# Nanobody substitutions at the surface of a clostridial anti-sigma factor

A helical tyrosine, met by both CDR1 and CDR2 of the starting nanobody, marked the site examined on the target, an anti-sigma regulatory factor (Ser/Thr protein kinase) from Clostridia. All structures were modelled, and every verdict on binding was predicted from them rather than measured.

Target sequence: MEDYSLQTILTSKIEAGDFSSGGEASSNLKEILRKLGVSSDIIRKIAIITYELEMNIIIHSVGGKLKARVSPQVVKVIATDKGPGIEDVDKAFQPGFSTASDSIREMGFGAGMGLCNIKQCSDQLDVETELNVGTTIVASICL

Starting nanobody: QVQLVESGGGLVQPGRSLRLSCAASGYTVGRLNNAWYRQAPGKQRELVASINFLGLTAYADSVKGRFTISRDNGKNTVYLQMNSLKPEDTAVYYCNVIFGNYWGQGTQVTVSS

Co-folded model of the target and the binder:
Amino acid sequence: MEDYSLQTILTSKIEAGDFSSGGEASSNLKEILRKLGVSSDIIRKIAIITYELEMNIIIHSVGGKLKARVSPQVVKVIATDKGPGIEDVDKAFQPGFSTASDSIREMGFGAGMGLCNIKQCSDQLDVETELNVGTTIVASICL
Amino acid sequence: QVQLVESGGGLVQPGRSLRLSCAASGYTVGRLNNAWYRQAPGKQRELVASINFLGLTAYADSVKGRFTISRDNGKNTVYLQMNSLKPEDTAVYYCNVIFGNYWGQGTQVTVSS
């Protein structure tokens, strides 16, 4: 799929440490997708992806940007930050880094579960990361 | 600035109920993941219940069926309804925003005859 067929429907600058605005990007994207007629199951997955990506920028970076792009076939949520990078990508997306119960970890409520939630909700997940430079995550959901 | 204030703890007999409240400021309760933790004397702090930004809840096995987490977005407050209390529920209860180290001062719950 060529990127030129995608239309950008959300661009949000996310400031590190800005918890007062936390959750706004996820909420806004959910509303946009609802107006576009996207099914509720797909919207729920995208809202989870967007929330976790937004929180990663707020908590673990020096700031970044979140973008959503759409075509008739796919929604892409793109998060870019200038944080510390991810040392071990495969391990970072594994569940089980939390002391929470299995049911709590399954729902993404423990420490280190956010990236696992992104993977579980995505049909395709692309990660580019470089230590002390930053990370770009592209989560794709088929319509 | 994120602030969390717990209230509603106390001394109760086994089998009774308490409702804890967590008044939050500096963020919107309905947009983030919120949780209750507890810490008994000499033990590590443990996760008790959580509610995510979509309204989905999860519970520790030891409290499942007895405790209910909820929120009131209008009052920016998170609640923990604790029914059928047992002596092993005795602990200081803390509310928390899951992704950060934002904790309240805690509220003591003591379940004793």

Residues were numbered sequentially along each chain, not by an antibody scheme. The starting nanobody served as the first working design.

## 1. L32E, N52I and I98V

Combining L32E in CDR1, N52I in CDR2 and I98V in CDR3 gave a far poorer predicted binder. Binder L32 had rested against target G22, Y51 and M55, while N52 and I98 met target F109. The variant could not be placed reliably. A charge facing a largely nonpolar patch may have been costly, but no substitution was isolated.

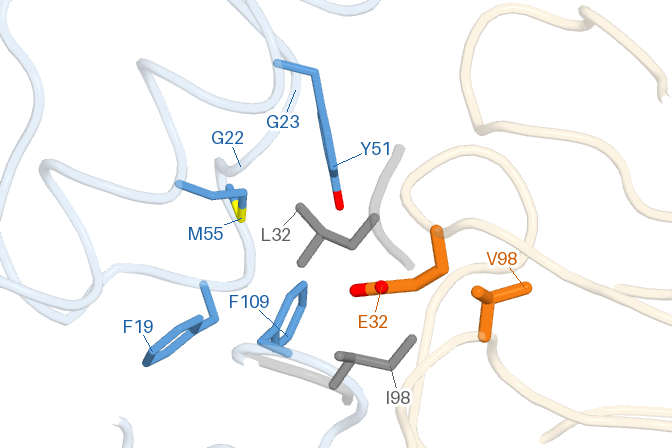
L32E and I98V near target Y51, M55 and F109, with old side chains gray, new ones orange and target residues blue. Here and below, any dashes link polar atoms that lie close in one sampled model; only those that persist from model to model count as bonds in the text.

## 2. L32R, L56G and I98N

With L32R, L56G and I98N, the modelled interaction became much weaker, and no dependable arrangement emerged. Arginine put a long, charged chain where leucine had met target Y51 and M55. The other substitutions removed hydrophobic groups near target F109, which CDR2 residue L56 had only grazed. Any of these could have contributed.

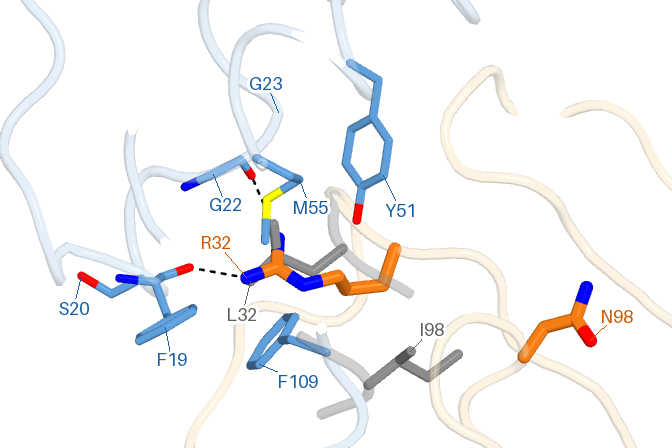
L32R and I98N beside target G22, Y51, M55 and F109.

## 3. L32P

L32P alone was predicted to diminish binding sharply. Leucine had covered target G22, Y51 and M55, whereas the proline variant had no clear position on the target. Proline has less reach and restricts the backbone, so it may have both vacated this patch and distorted CDR1.

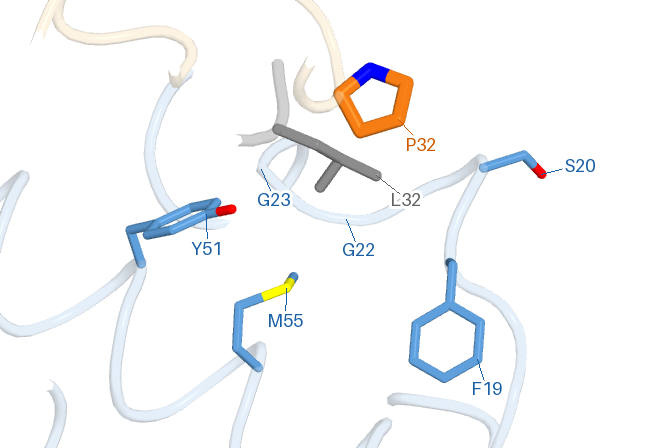
L32P with target G22, Y51 and M55.

## 4. F53Y

The CDR2 substitution F53Y was computed to be unfavorable. Phenylalanine had lain against the helical target residues A47, I48 and Y51, but the new complex was too uncertain to assign contacts. Tyrosine adds only a hydroxyl, which perhaps lacked room or a hydrogen-bond partner on this hydrophobic surface.

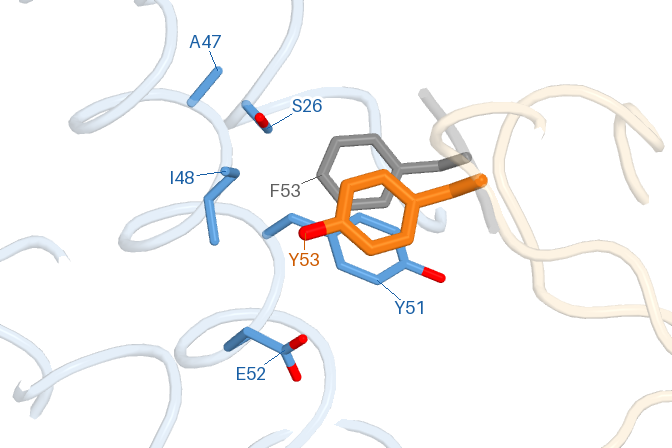
F53Y alongside target A47, I48 and Y51.

## 5. Y27F, N33E and L56F

A poorer predicted binder resulted from Y27F, N33E and L56F, with no trustworthy placement. Binder Y27 had contacted target F19, and L56 had brushed target F109. In CDR1, N33 had hydrogen-bonded to target Y51 through both backbone and side chain. The longer, charged glutamate might have upset that arrangement, although its effect was not separated from the others.

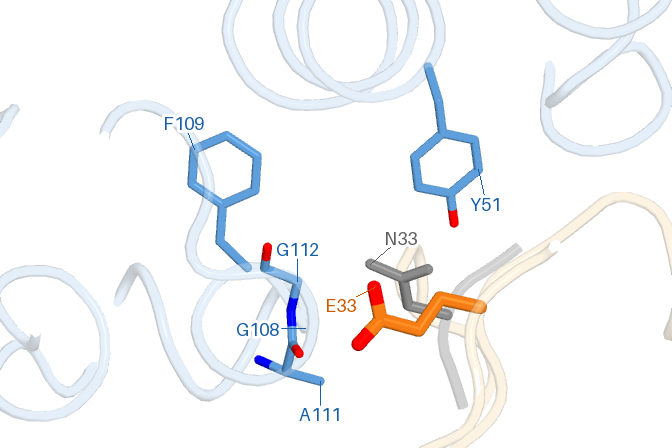
N33E near target Y51, G108 and F109.

## 6. L32I

L32I was predicted to boost binding and entered the working design. Isoleucine retained contact with target G22 and M55 but not Y51. Elsewhere, binder N52 gained a hydrogen bond to the target M107 backbone, binder N33 lost its side-chain bond to Y51, and binder I98 loosened from target F109. Branching nearer the backbone may have seated the loop better while preserving size and hydrophobicity, though these mixed contact changes offered no clear explanation.

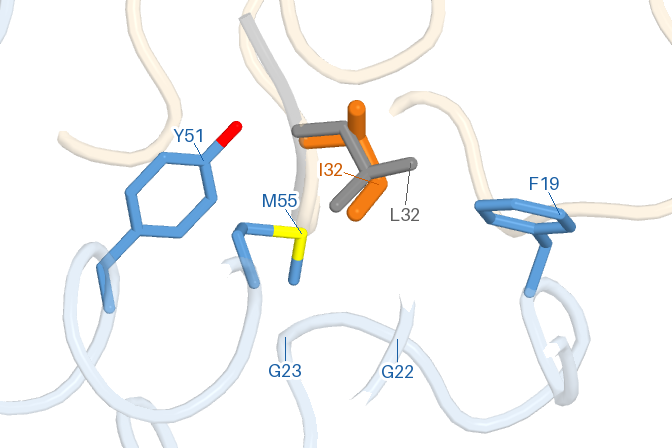
L32I beside target G22, Y51 and M55.

## 7. I32Y

The modelled interaction grew far weaker with I32Y. Isoleucine had fitted against target G22 and M55, while the tyrosine variant found no convincing orientation. Glycine lets a partner closely approach a helix backbone, and a bulky, rigid ring plausibly could not be accommodated there.

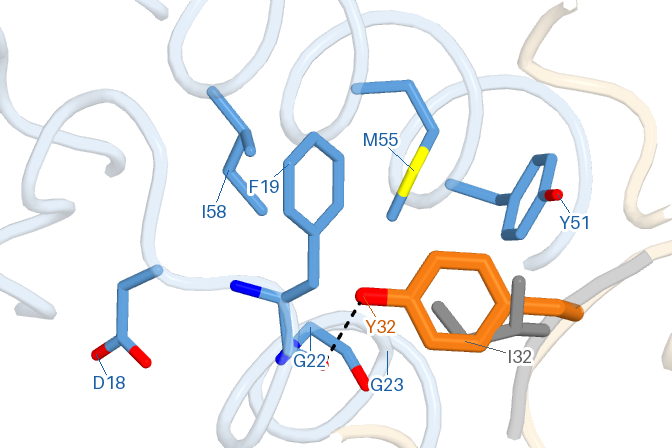
I32Y among target F19, G22, Y51 and M55.

## 8. L56V

L56V left predicted binding essentially unchanged and was not retained. Leucine had leaned on target M107, whereas the shorter valine made no persistent contact. Binder N52 also lost its bond to the M107 backbone, but binder N33 and I98 settled against target F109, possibly offsetting the losses.

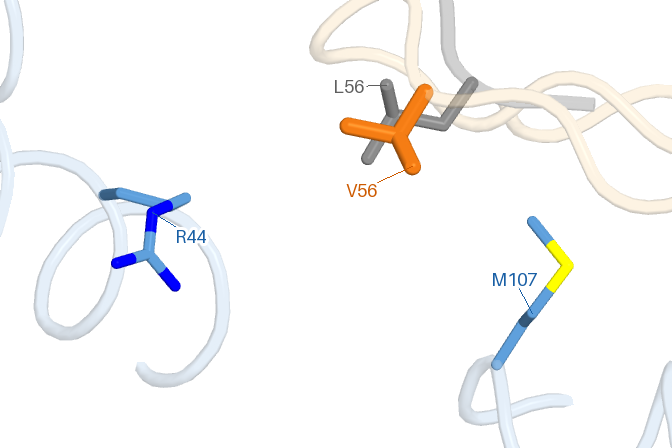
L56V with target R44 and M107.

## 9. I98Q

I98Q was computed to be roughly neutral, so isoleucine stayed. It had only skimmed target F109 and G110, whereas glutamine lay against target Y51 and hydrogen-bonded to it and to the target G108 backbone. Binder N33 regained its side-chain bond to Y51 and, with binder A35, met F109, while binder N52 lost its hold on target M107 and F109. Those losses and the cost of removing water from an amide may have cancelled the gains.

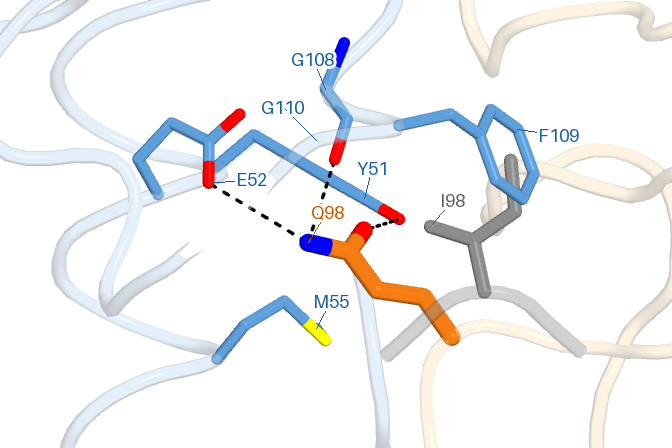
I98Q near target Y51, G108, F109 and G110.

## 10. F99G

The CDR3 substitution F99G produced a better predicted binder and was carried forward. Phenylalanine had engaged target F19, M55 and I59, while glycine scarcely reached I59. The nanobody shifted, separating its I32 from M55 and losing the contacts of its N52 and L56 with target M107. These losses did not explain the improvement; a smaller, more flexible residue may have relieved crowding or loop strain.

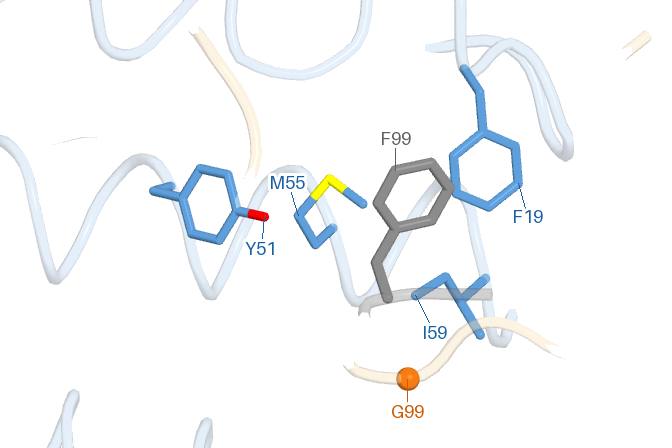
F99G alongside target F19, M55 and I59.

## 11. F53G

F53G was computed to be strongly unfavorable. It removed the ring that had covered target A47, I48 and Y51, and the nanobody's placement became uncertain. Together with F53Y, this suggested that the patch favored a substantial, wholly nonpolar side chain.

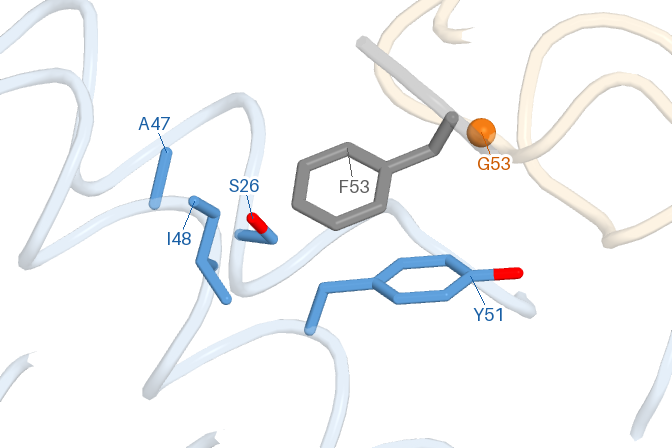
F53G beside target S26, A47, I48 and Y51.

## 12. I32F

I32F was predicted to diminish binding greatly. Isoleucine had by now been resting only on target G22, and phenylalanine additionally reached target F19, Y51 and M55. The nanobody moved, however, suggesting that the ring was accommodated at the expense of overall fit. Since tyrosine had also fared badly, bulk seemed a likelier problem than a hydroxyl.

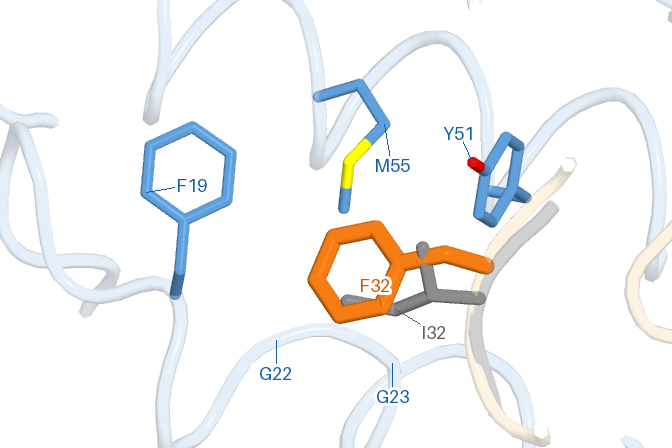
I32F among target F19, G22, Y51 and M55.

## 13. A58E, Y59A and I98S

Together, A58E, Y59A and I98S weakened the modelled interaction. In CDR2, A58 had contacted target M107 and F109, but glutamate kept only M107. Alanine at 59 lost tyrosine's faint contact with target I104 and M107, while S98 sat against F109 in the shifted complex. Charge near this hydrophobic target loop was one possible cause, but was not tested alone.

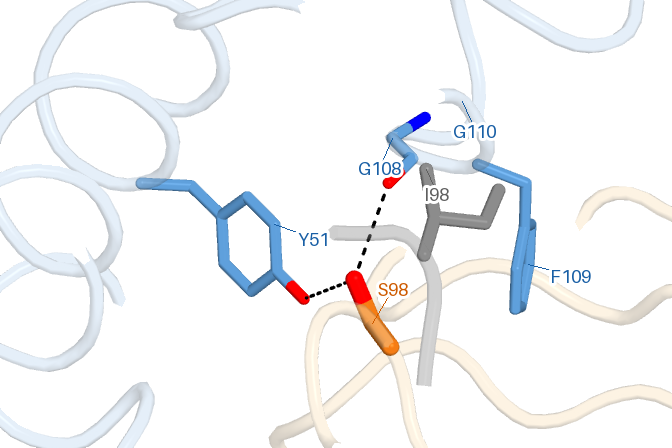
I98S with target Y51, F109 and G110.

## 14. T28Y, N33I and T57Y

The variant bearing T28Y, N33I and T57Y was a much poorer predicted binder, and its orientation remained unresolved. Binder T28 and T57 had lightly touched target S20 and F109, respectively, while N33 had lain against target Y51 and bonded to it through the binder backbone. Large rings at the rim or a branched residue at 33 could have disturbed the fit.

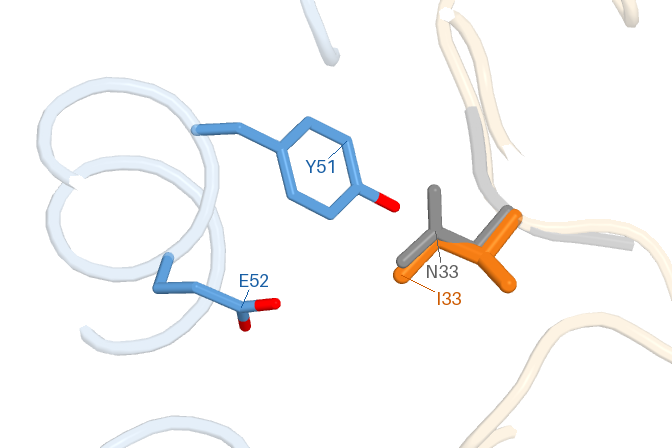
N33I near target Y51 and E52, with the variant superimposed on the earlier design's pose.

## 15. R31K, Y59F and Y102Q

The modelled interaction became stronger with R31K, Y59F and Y102Q, and all were kept. In CDR1, lysine preserved arginine's contact with target G23 and added a salt bridge to target E24. Neither F59 nor Q102 made lasting contact, although Y59 had grazed target I104 and M107, and Y102 in CDR3 had met target F19. Binder I32 regained target Y51 and M55. The charge pair and restored packing plausibly helped, but no single substitution could be credited.

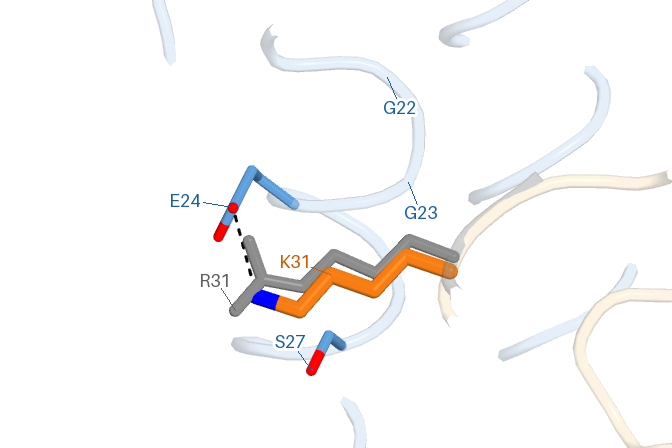
R31K beside target G23, E24 and S27.

## The final design and the target's preferences

The best design carried R31K, L32I, Y59F, F99G and Y102Q. It was a far better predicted binder than the start, with an interface modelled at moderate confidence.

Final nanobody: QVQLVESGGGLVQPGRSLRLSCAASGYTVGKINNAWYRQAPGKQRELVASINFLGLTAFADSVKGRFTISRDNGKNTVYLQMNSLKPEDTAVYYCNVIGGNQWGQGTQVTVSS

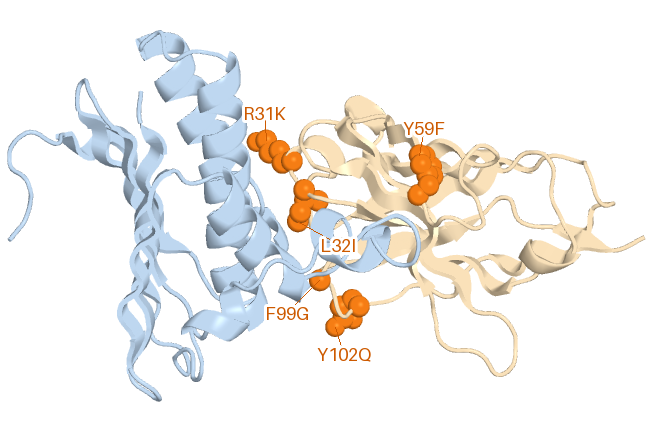
The whole final complex, with the target pale blue, the binder pale orange and side chains that differ from the start as orange spheres.

The predictions favored a closely fitted hydrophobic interface around target Y51. Binder position 32 suited a medium aliphatic side chain, preferably isoleucine, against target G22, Y51 and M55. Position 53 suited phenylalanine over target A47, I48 and Y51, with binder L54 alongside. Binder N33 supplied a backbone hydrogen bond to Y51, although its replacements were tested only in combinations.

Around this center, binder V2, Y27 and V97 surrounded target F19, and binder A58 and I98 met target F109. Polar links joined the backbones of binder G26 and target S20, and paired binder K31 with target E24. Glycine was favored over phenylalanine at binder position 99, while 56 tolerated valine and 98 glutamine.

The predictions argued against proline or aromatic rings at 32, less certainly against charge there, and against tyrosine or glycine at 53. They favored side chains that matched each patch in size and polarity over those that simply added contacts.